A phenylalanine lies in the middle of this site, on a helical surface with arginines on either side. The target is an alkylhydroperoxidase from Chloroflexota, and the binder is an 89-residue minibinder. All structures and outcomes here are computed predictions, and none has been tested by experiment.

Target sequence: MMQSFRRRIYGSFREMATDLVWPLRHRARLRRAMRGGLVSPQFRERLMMAVTAVNQCRYCASFHTHESARVGLPQNEIRALLAGELALAPEEELPALLFAQHYAERNGRPDPVTRQSLQTTYGAARAEAIETVLRLIRMGNLLGNSTDWLLYKISYGRWGKND

Starting binder: MKFKFFRIKNLSDFLEAALEILEYAKENGSPYLEFSDGDDDDDFDPDDDDGYLLYYFKADLVAYALFVKLFDYLLFPDDGDYYFVLKEN

Here is the predicted structure of the unmutated complex.
């Protein structure tokens, strides 16, 4: 039994396959979220870091540290975001960043009231774009953590350890 | 210091570059990788990008970074060309 691996992973191959297929079937929604101007590159990276801090994906943390720096986030903000601290983020983004943490804690199934509050704050189109970004980073987090889990299992605990 | 540049115009270019980068990383450890968006105009200069856009990844992270870029390429094929930049020993 793998009792020391605590990071969130996919519970089944079916769950993982469903997640991987979704973006291919919803390319227009993804393009609006990632290219449509509703979520700036800086806002997107803050959202992704907020989710990653909860899910503790080491690959995602490393990759998005580089992406955050590329789009202009200072290193002290990047470190704070990975520690789950939102104090350095723009105030107008705070409701979305708190929602991102909630989304991750609820394993991609946020409370309906909390989702409605996001829509009220940002409008329907922007709230949809925000949640789409969160879905993508959660997929990346779970893929990375599932890979580490597999390595941990195959190596009898020597690889993929939760840090 | 040597840089190897891969211009990515289509999926075949991507896969060829990715395989060479993964082989280099397996043999030599943690190469620098850069992912540059080719949608910018003709003023891209690899010599001017030294150190600013370069990623430093351990070999196991290189595969993840390439997977993320493959996924992005598959989702948004109309966004134009881009480069991988491999910094060799």
């Amino acid at each position: 039994m793998m009792q020391s691996f605590r990071r969130r992973i996919y519970g089944s191959f079916r769950e993982m396959a469903t997640d991987l297929v979704w973006p291919l079937r919803h390319r227009a929604r993804l393009r609006r979220a990632m290219r449509g101007g509703l979520v700036s590159p800086q806002f997107r990276e803050r959202l992704m870091m907020a989710v990653t801090a909860v899910n503790q994906c080491r690959y995602c943390a490393s990759f998005h540290t580089h992406e955050s720096a590329r789009v202009g986030l200072p290193q002290n903000e990047i470190r704070a975001l990975l520690a789950g601290e939102l104090a350095l983020a723009p105030e107008e983004e705070l409701p979305a960043l708190l929602f991102a943490q909630h989304y991750a804690e609820r394993n991609g199934r946020p409370d309906p009231v909390t989702r409605q509050s996001l829509q009220t704050t940002y409008g329907a189109a922007r709230a949809e774009a925000i949640e789409t970004v969160l879905r993508l980073i959660r997929m990346g987090n779970l893929l990375g953590n599932s890979t580490d889990w597999l390595l941990y299992k195959i190596s009898y605990g020597r690889w993929g350890k939760n840090d | 210091m040597k840089f190897k540049f891969f211009r990515i115009k289509n999926l075949s270019d991507f896969l060829e570059a990715a395989l060479e980068i993964l082989e280099y990383a397996k043999e030599n450890g943690s190469p620098y990788l850069e992912f540059s968006d080719g949608d910018d105009d003709d003023d891209f200069d690899p010599d001017d990008d030294d150190g600013y856009l370069l990623y430093y990844f351990k070999a196991d992270l290189v595969a993840y970074a390439l997977f993320v870029k493959l996924f992005d390429y598959l989702l948004f094929p109309d966004d134009g060309d881009y480069y991988f930049v491999l910094k060799e020993n």

That phenylalanine is target F63, initially covered by binder F57, Y64, A65 and V68. The binder's second helix runs across the site, pairing D60 with target R58 near one end and D72 with target R35 near the other. The flanking loops add further contacts.

Trial 1, L61P, is predicted to bind worse than the start. Binder L61, in the second helix, rests against target Y59, while the proline variant has no reliable placement. Proline lacks a backbone amide hydrogen and may disturb the helix.

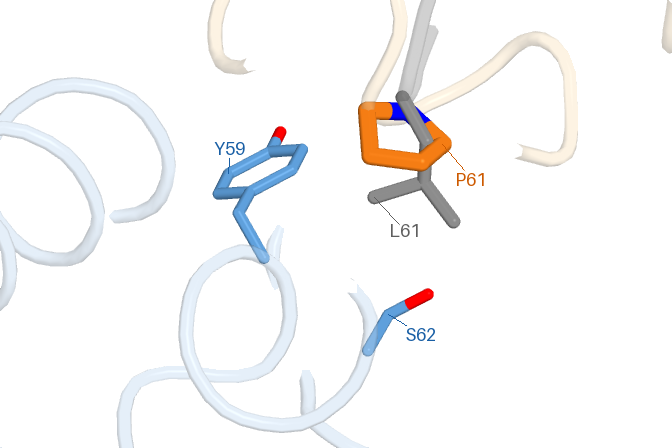
L61P near target Y59 and S62, with the old side chain gray, the new one orange and target residues blue. Throughout, dashed lines are the polar contacts of just the one model drawn; a bond that most other predictions lack is treated as absent in the text.

Trial 2 makes F57W+A65L+F76Y, and the predicted effect is negative. In the running best, F57 and A65 touch target F63, and loop residue F76 lies among target L30, R31, M34 and R35. Each swap adds bulk, so crowding is plausible, but the variant's pose is too uncertain to show it.

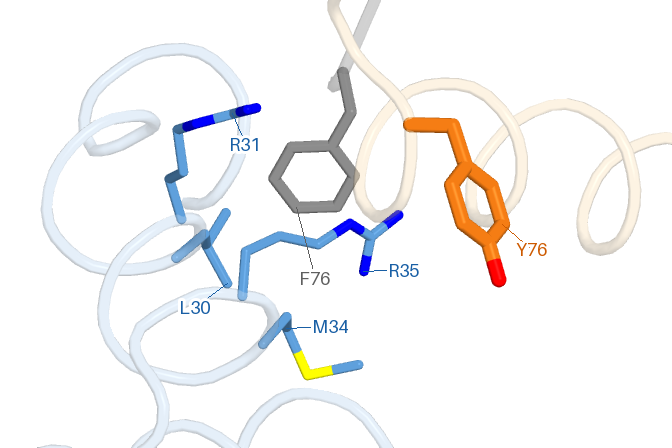
F76Y overlaid on the earlier design's pose, with target L30, R31, M34 and R35.

In trial 3, F76Y alone is disfavored by the calculation. One added hydroxyl is enough to leave the binder without a dependable pose. The patch around target L30 and M34 probably suits a plain ring because a buried hydroxyl would need a hydrogen-bond partner.

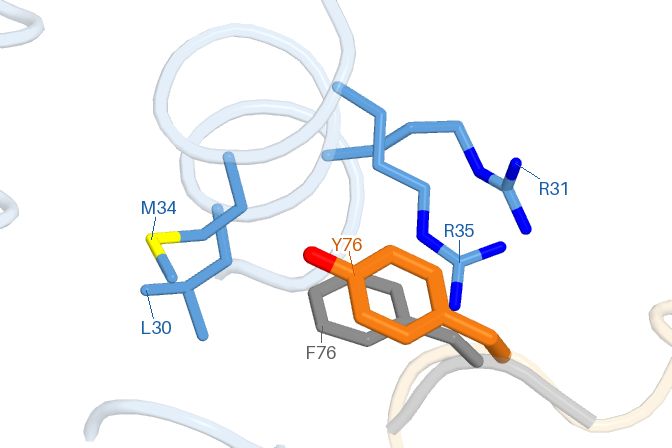
F76Y among target L30, R31, M34 and R35.

The predicted effect of trial 4, L54P+Y64F+F76Y, is negative. Binder L54, in a loop, has no lasting target contact, whereas helical Y64 meets target Y59, C60 and F63. The new contacts cannot be resolved. F76Y could explain the loss by itself, so little follows about the other swaps.

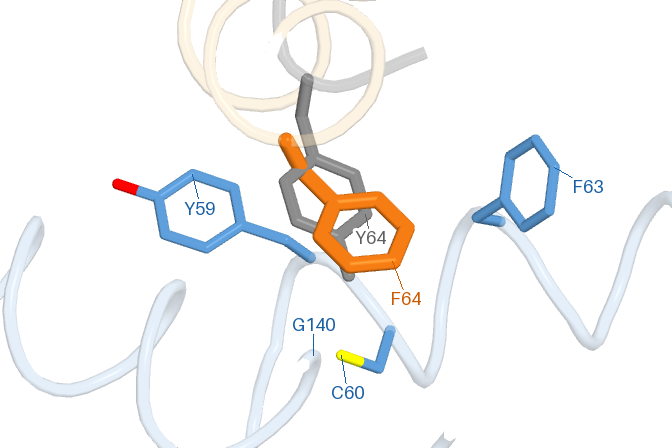
Y64F with target Y59, C60, F63 and G140.

Trial 5, L61S+L75A, is predicted to bind worse. Binder L61 touches target Y59, and L75, late in the same helix, sits against target P23, L24 and L30. Shrinking both leucines presumably gives up hydrophobic contact, though no trustworthy pose confirms this.

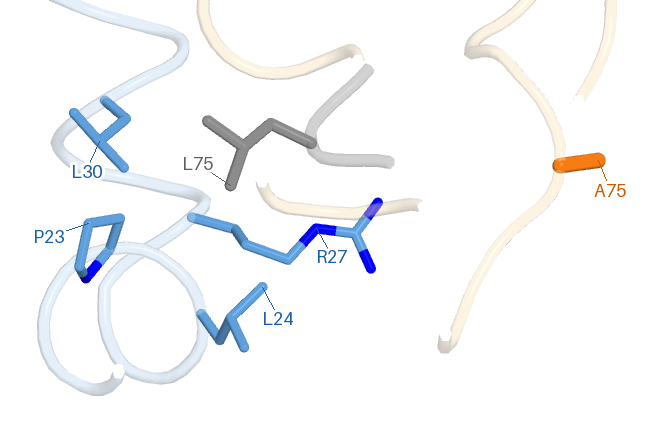
L75A overlaid on the earlier design's pose, with target P23, L24, R27 and L30.

Trial 6 brings Y64E+A65I+K69R, which the calculation disfavors. Binder Y64 and A65 cover target F63, while K69 has no regular partner. The variant's placement is unclear. A carboxylate among aromatic rings may be costly, as may a branched side chain in alanine's space.

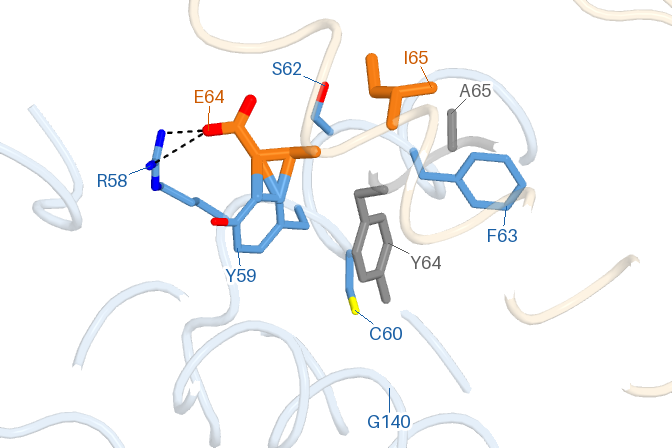
Y64E and A65I near target R58, Y59, C60 and F63.

For trial 7, Y64F+D72E+F76Y, the predicted effect is negative. D72E keeps the charge that pairs with target R35 but lengthens its reach. With F76Y present again and no credible pose, neither of the other swaps can be judged separately.

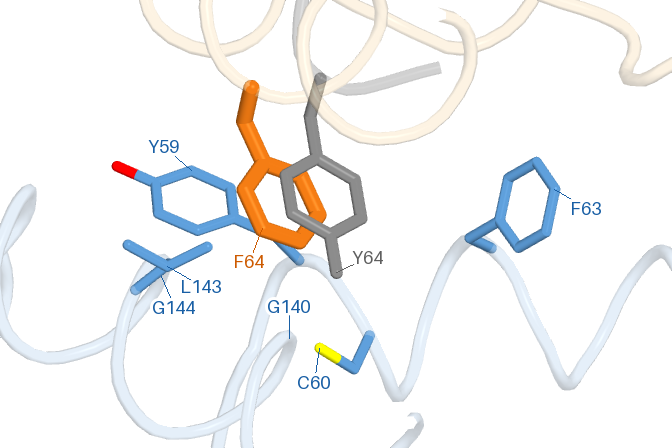
Y64F beside target Y59, C60, F63 and L143.

Trial 8, L53V+Y64F, is favored by the calculation and becomes the running best. Binder F64 keeps the tyrosine's contacts with target Y59, C60 and F63, suggesting that the hydroxyl is dispensable. In the loop, the shorter V53 lets go of target R70, which binder Y55 now touches, and binder L61 reaches target F63. Either swap could account for the gain.

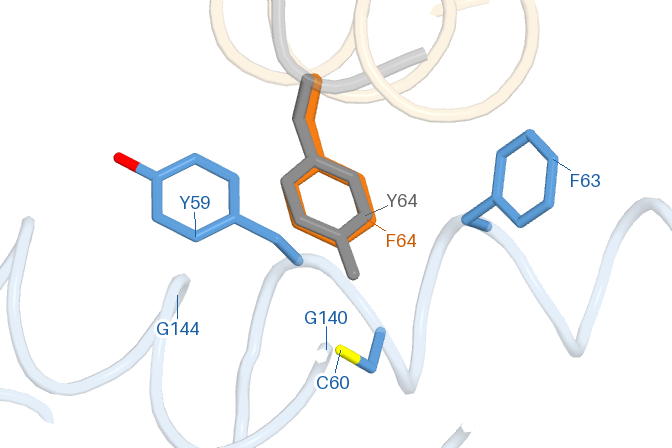
Y64F with target Y59, C60, F63, G140 and G144.

Trial 9 makes Y55H+L61E+F71L and is predicted to bind better, so all three swaps carry forward. Binder E61 still leans on target Y59, but adds a salt bridge to R58 and a hydrogen bond to S62, neither possible for leucine. Binder H55 keeps target H66 and releases R70, while L71 gives up the phenylalanine's contacts with target P23 and M139. On the binder's second strand, F35 now meets target H66. The new polar pairing may outweigh the lost packing, but this trial does not separate the swaps.

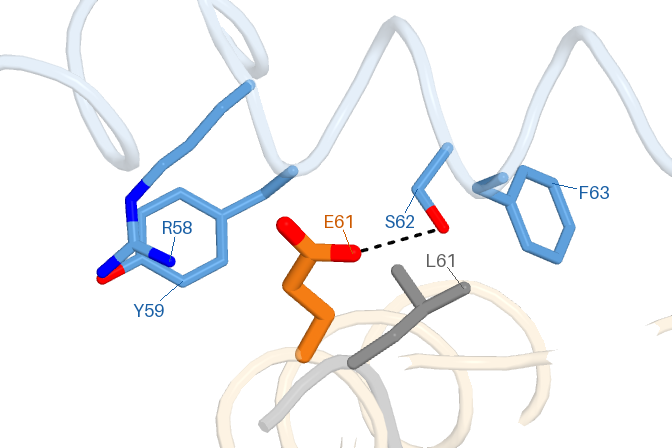
L61E near target R58, Y59, S62 and F63.

Trial 10, E61I, has a large negative predicted effect. Isoleucine still touches target Y59 and S62 but forms neither the salt bridge nor the hydrogen bond, and binder F35 leaves target H66. In this design, packing alone seems a poor substitute for glutamate's polar contacts.

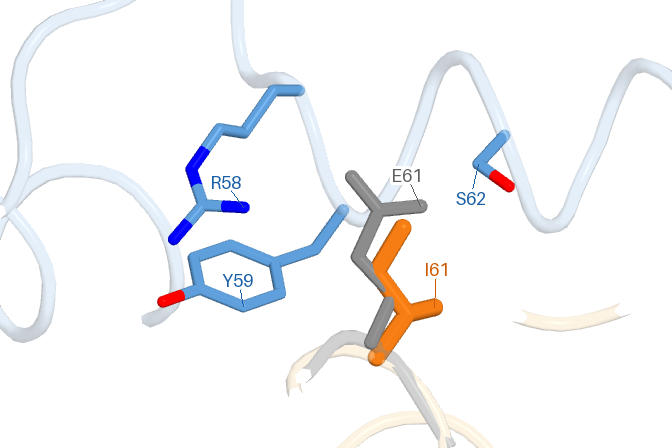
E61I beside target R58, Y59 and S62.

In trial 11, E34D+K69E+D72P is strongly disfavored by the calculation. In the running best, strand residue E34 only grazes target H66, K69 lies on target F63, and D72 pairs with target R35. The variant cannot be placed reliably. Proline removes that charge pair and may bend the helix, though the charge reversal at 69 could also contribute.

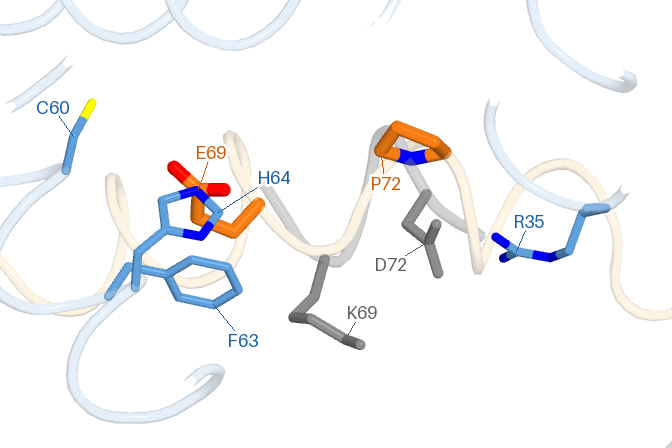
K69E and D72P overlaid on the earlier design's pose, with target R35, C60, F63 and H64.

Trial 12, D39Y, is predicted to bind far better and becomes the running best. The aspartate in this binder loop merely brushes target R35, whereas tyrosine settles against it. Neighboring binder D40 also gains a salt bridge to target R70. An aromatic ring offers arginine a broad surface, which may help seat the whole loop.

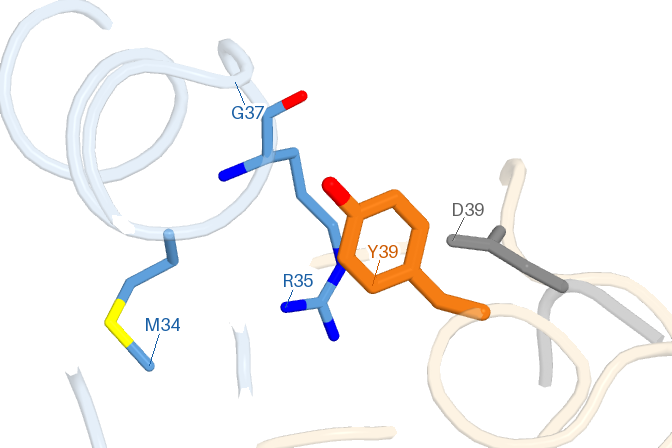
D39Y with target M34, R35 and G37.

The swaps in trial 13 are E23S+K26L+E61I, and the predicted effect is strongly negative. Positions 23 and 26, in the binder's first helix, have no stable target contact before or after. I61 loses the polar links to target R58 and S62, and binder F35 loses its backbone hydrogen bonds to target H66 and R70. Given trial 10, E61I is the likeliest cause.

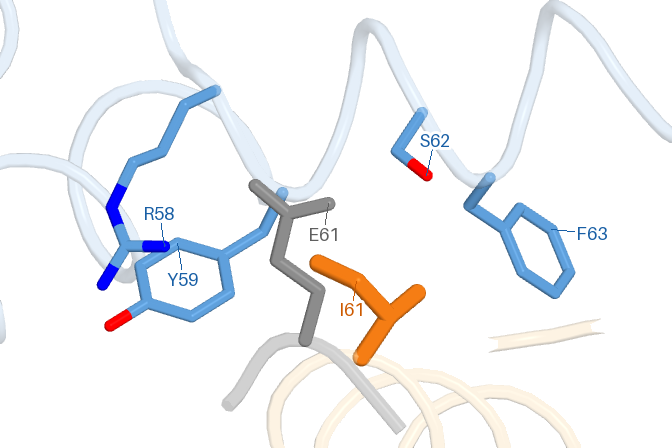
E61I near target R58, Y59, S62 and F63.

Trial 14 applies E61I alone, now with Y39 present, and is predicted to bind far worse. The same polar links vanish, the binder shifts, and its F35 disengages. New packing of binder F57 on target F63 and binder L75 on target P23 does not make up the difference.

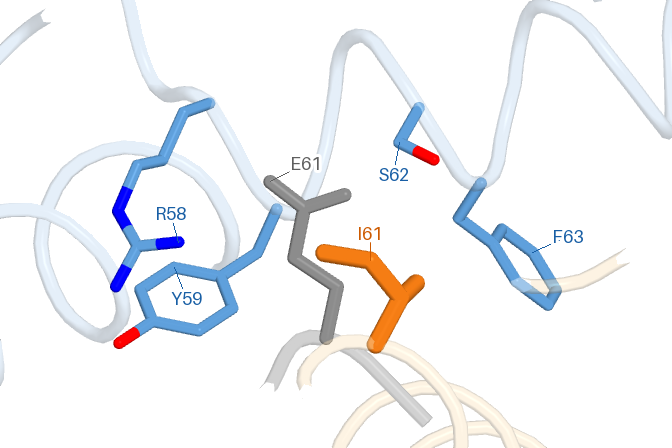
E61I with target R58, Y59, S62 and F63.

Trial 15, V53Y+H55Y+E61A, is heavily disfavored by the calculation. In the running best, V53 now sits against target A69 and R70, while H55 touches target T65 and H66 and hydrogen-bonds to the backbone of S62. Tyrosines may crowd this loop, and alanine cannot pair with target R58, but the pose is too doubtful to distinguish these causes.

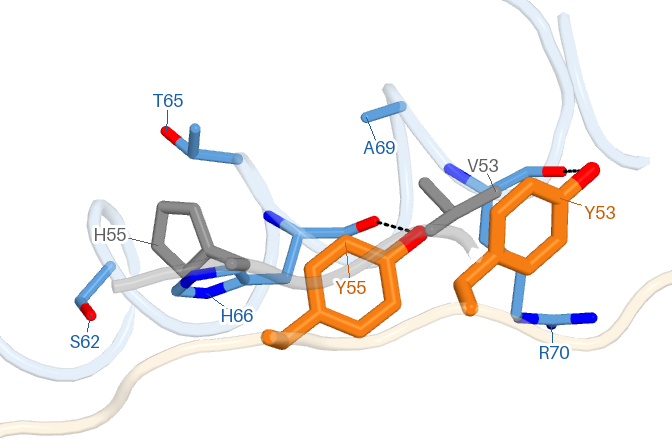
H55Y and V53Y beside target S62, T65, H66, A69 and R70.

With S36A+E61I+L71F, trial 16 is predicted to bind much worse. Strand position 36 loses a faint contact with target R70, and I61 again lacks glutamate's polar links. The binder moves, and its F35 detaches. Binder F71 reaches target L20, P23 and M139, yet that added hydrophobic contact does not rescue the combination.

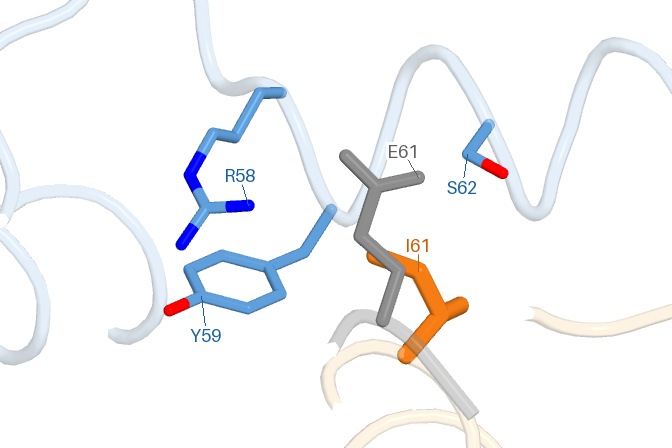
E61I among target R58, Y59 and S62.

Trial 17 is E61Q, and its predicted effect is large and negative. Glutamine is close to glutamate in shape and keeps both the packing on target Y59 and the hydrogen bond to S62. It loses the salt bridge to target R58, and binder F35 again releases target H66 and R70. This points to the charge itself as the important feature.

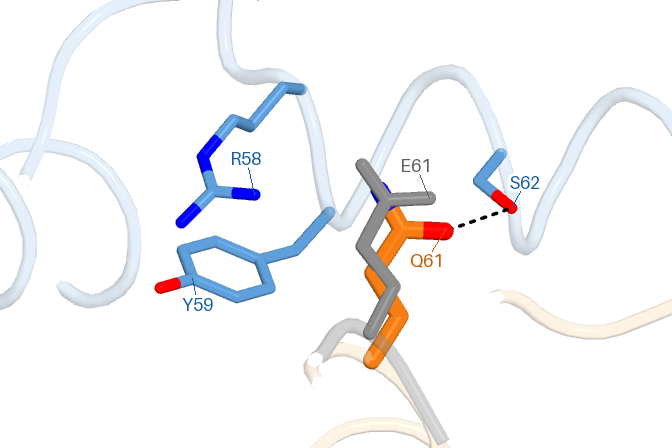
E61Q beside target R58, Y59 and S62.

Trial 18, H55M+L71F, is strongly disfavored by the calculation. Binder M55 still touches target H66 but loses T65 and the hydrogen bond to the S62 backbone, while F71 gains target P23. Farther away, binder Y39 leaves target R35, and binder D40 loses its salt bridge to target R70. Histidine's hydrogen bond may help align the binder, although neither swap is tested alone.

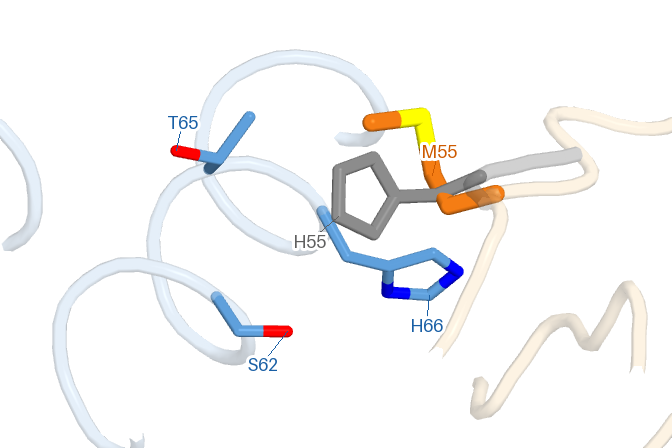
H55M with target S62, T65 and H66.

The best design overall comes from trial 12 and carries D39Y+L53V+Y55H+L61E+Y64F+F71L. It is predicted to bind far better than the start, with a confidently modelled interface.

Final binder: MKFKFFRIKNLSDFLEAALEILEYAKENGSPYLEFSDGYDDDDFDPDDDDGYVLHYFKADEVAFALFVKLLDYLLFPDDGDYYFVLKEN

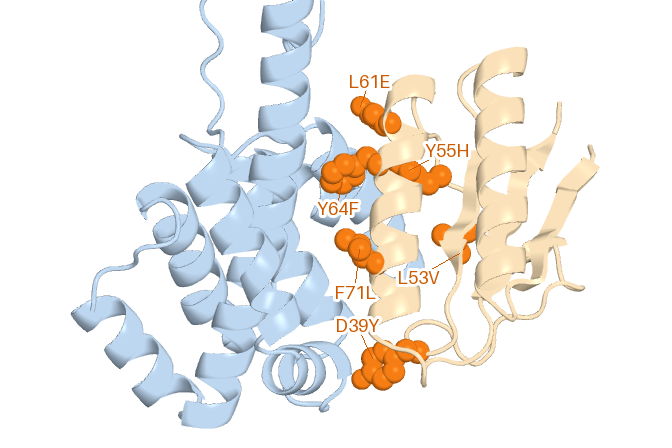
The whole final complex, with the target pale blue, the binder pale orange and side chains that differ from the start as orange spheres.

The predictions favor a binder with a nonpolar center and acidic partners for the target's arginines. In the center, binder F64 lies on target Y59, C60 and G140, while A65 and V68 cover target F63. Around them, binder D60 and E61 pair with target R58, D72 and D79 with target R35, and D40 with target R44 and R70.

Single swaps give the clearest preferences: a negatively charged glutamate at binder position 61, tyrosine over aspartate at 39, and phenylalanine over tyrosine at 76. Valine at 53, histidine at 55, phenylalanine at 64 and leucine at 71 are supported only in combination. The contacts of binder F35 with target H66 and R70 also look worth preserving, since their loss repeatedly accompanies much worse predicted binding. The calculation argues against neutralizing E61, placing proline in the second helix, and trading these polar links for more hydrophobic surface.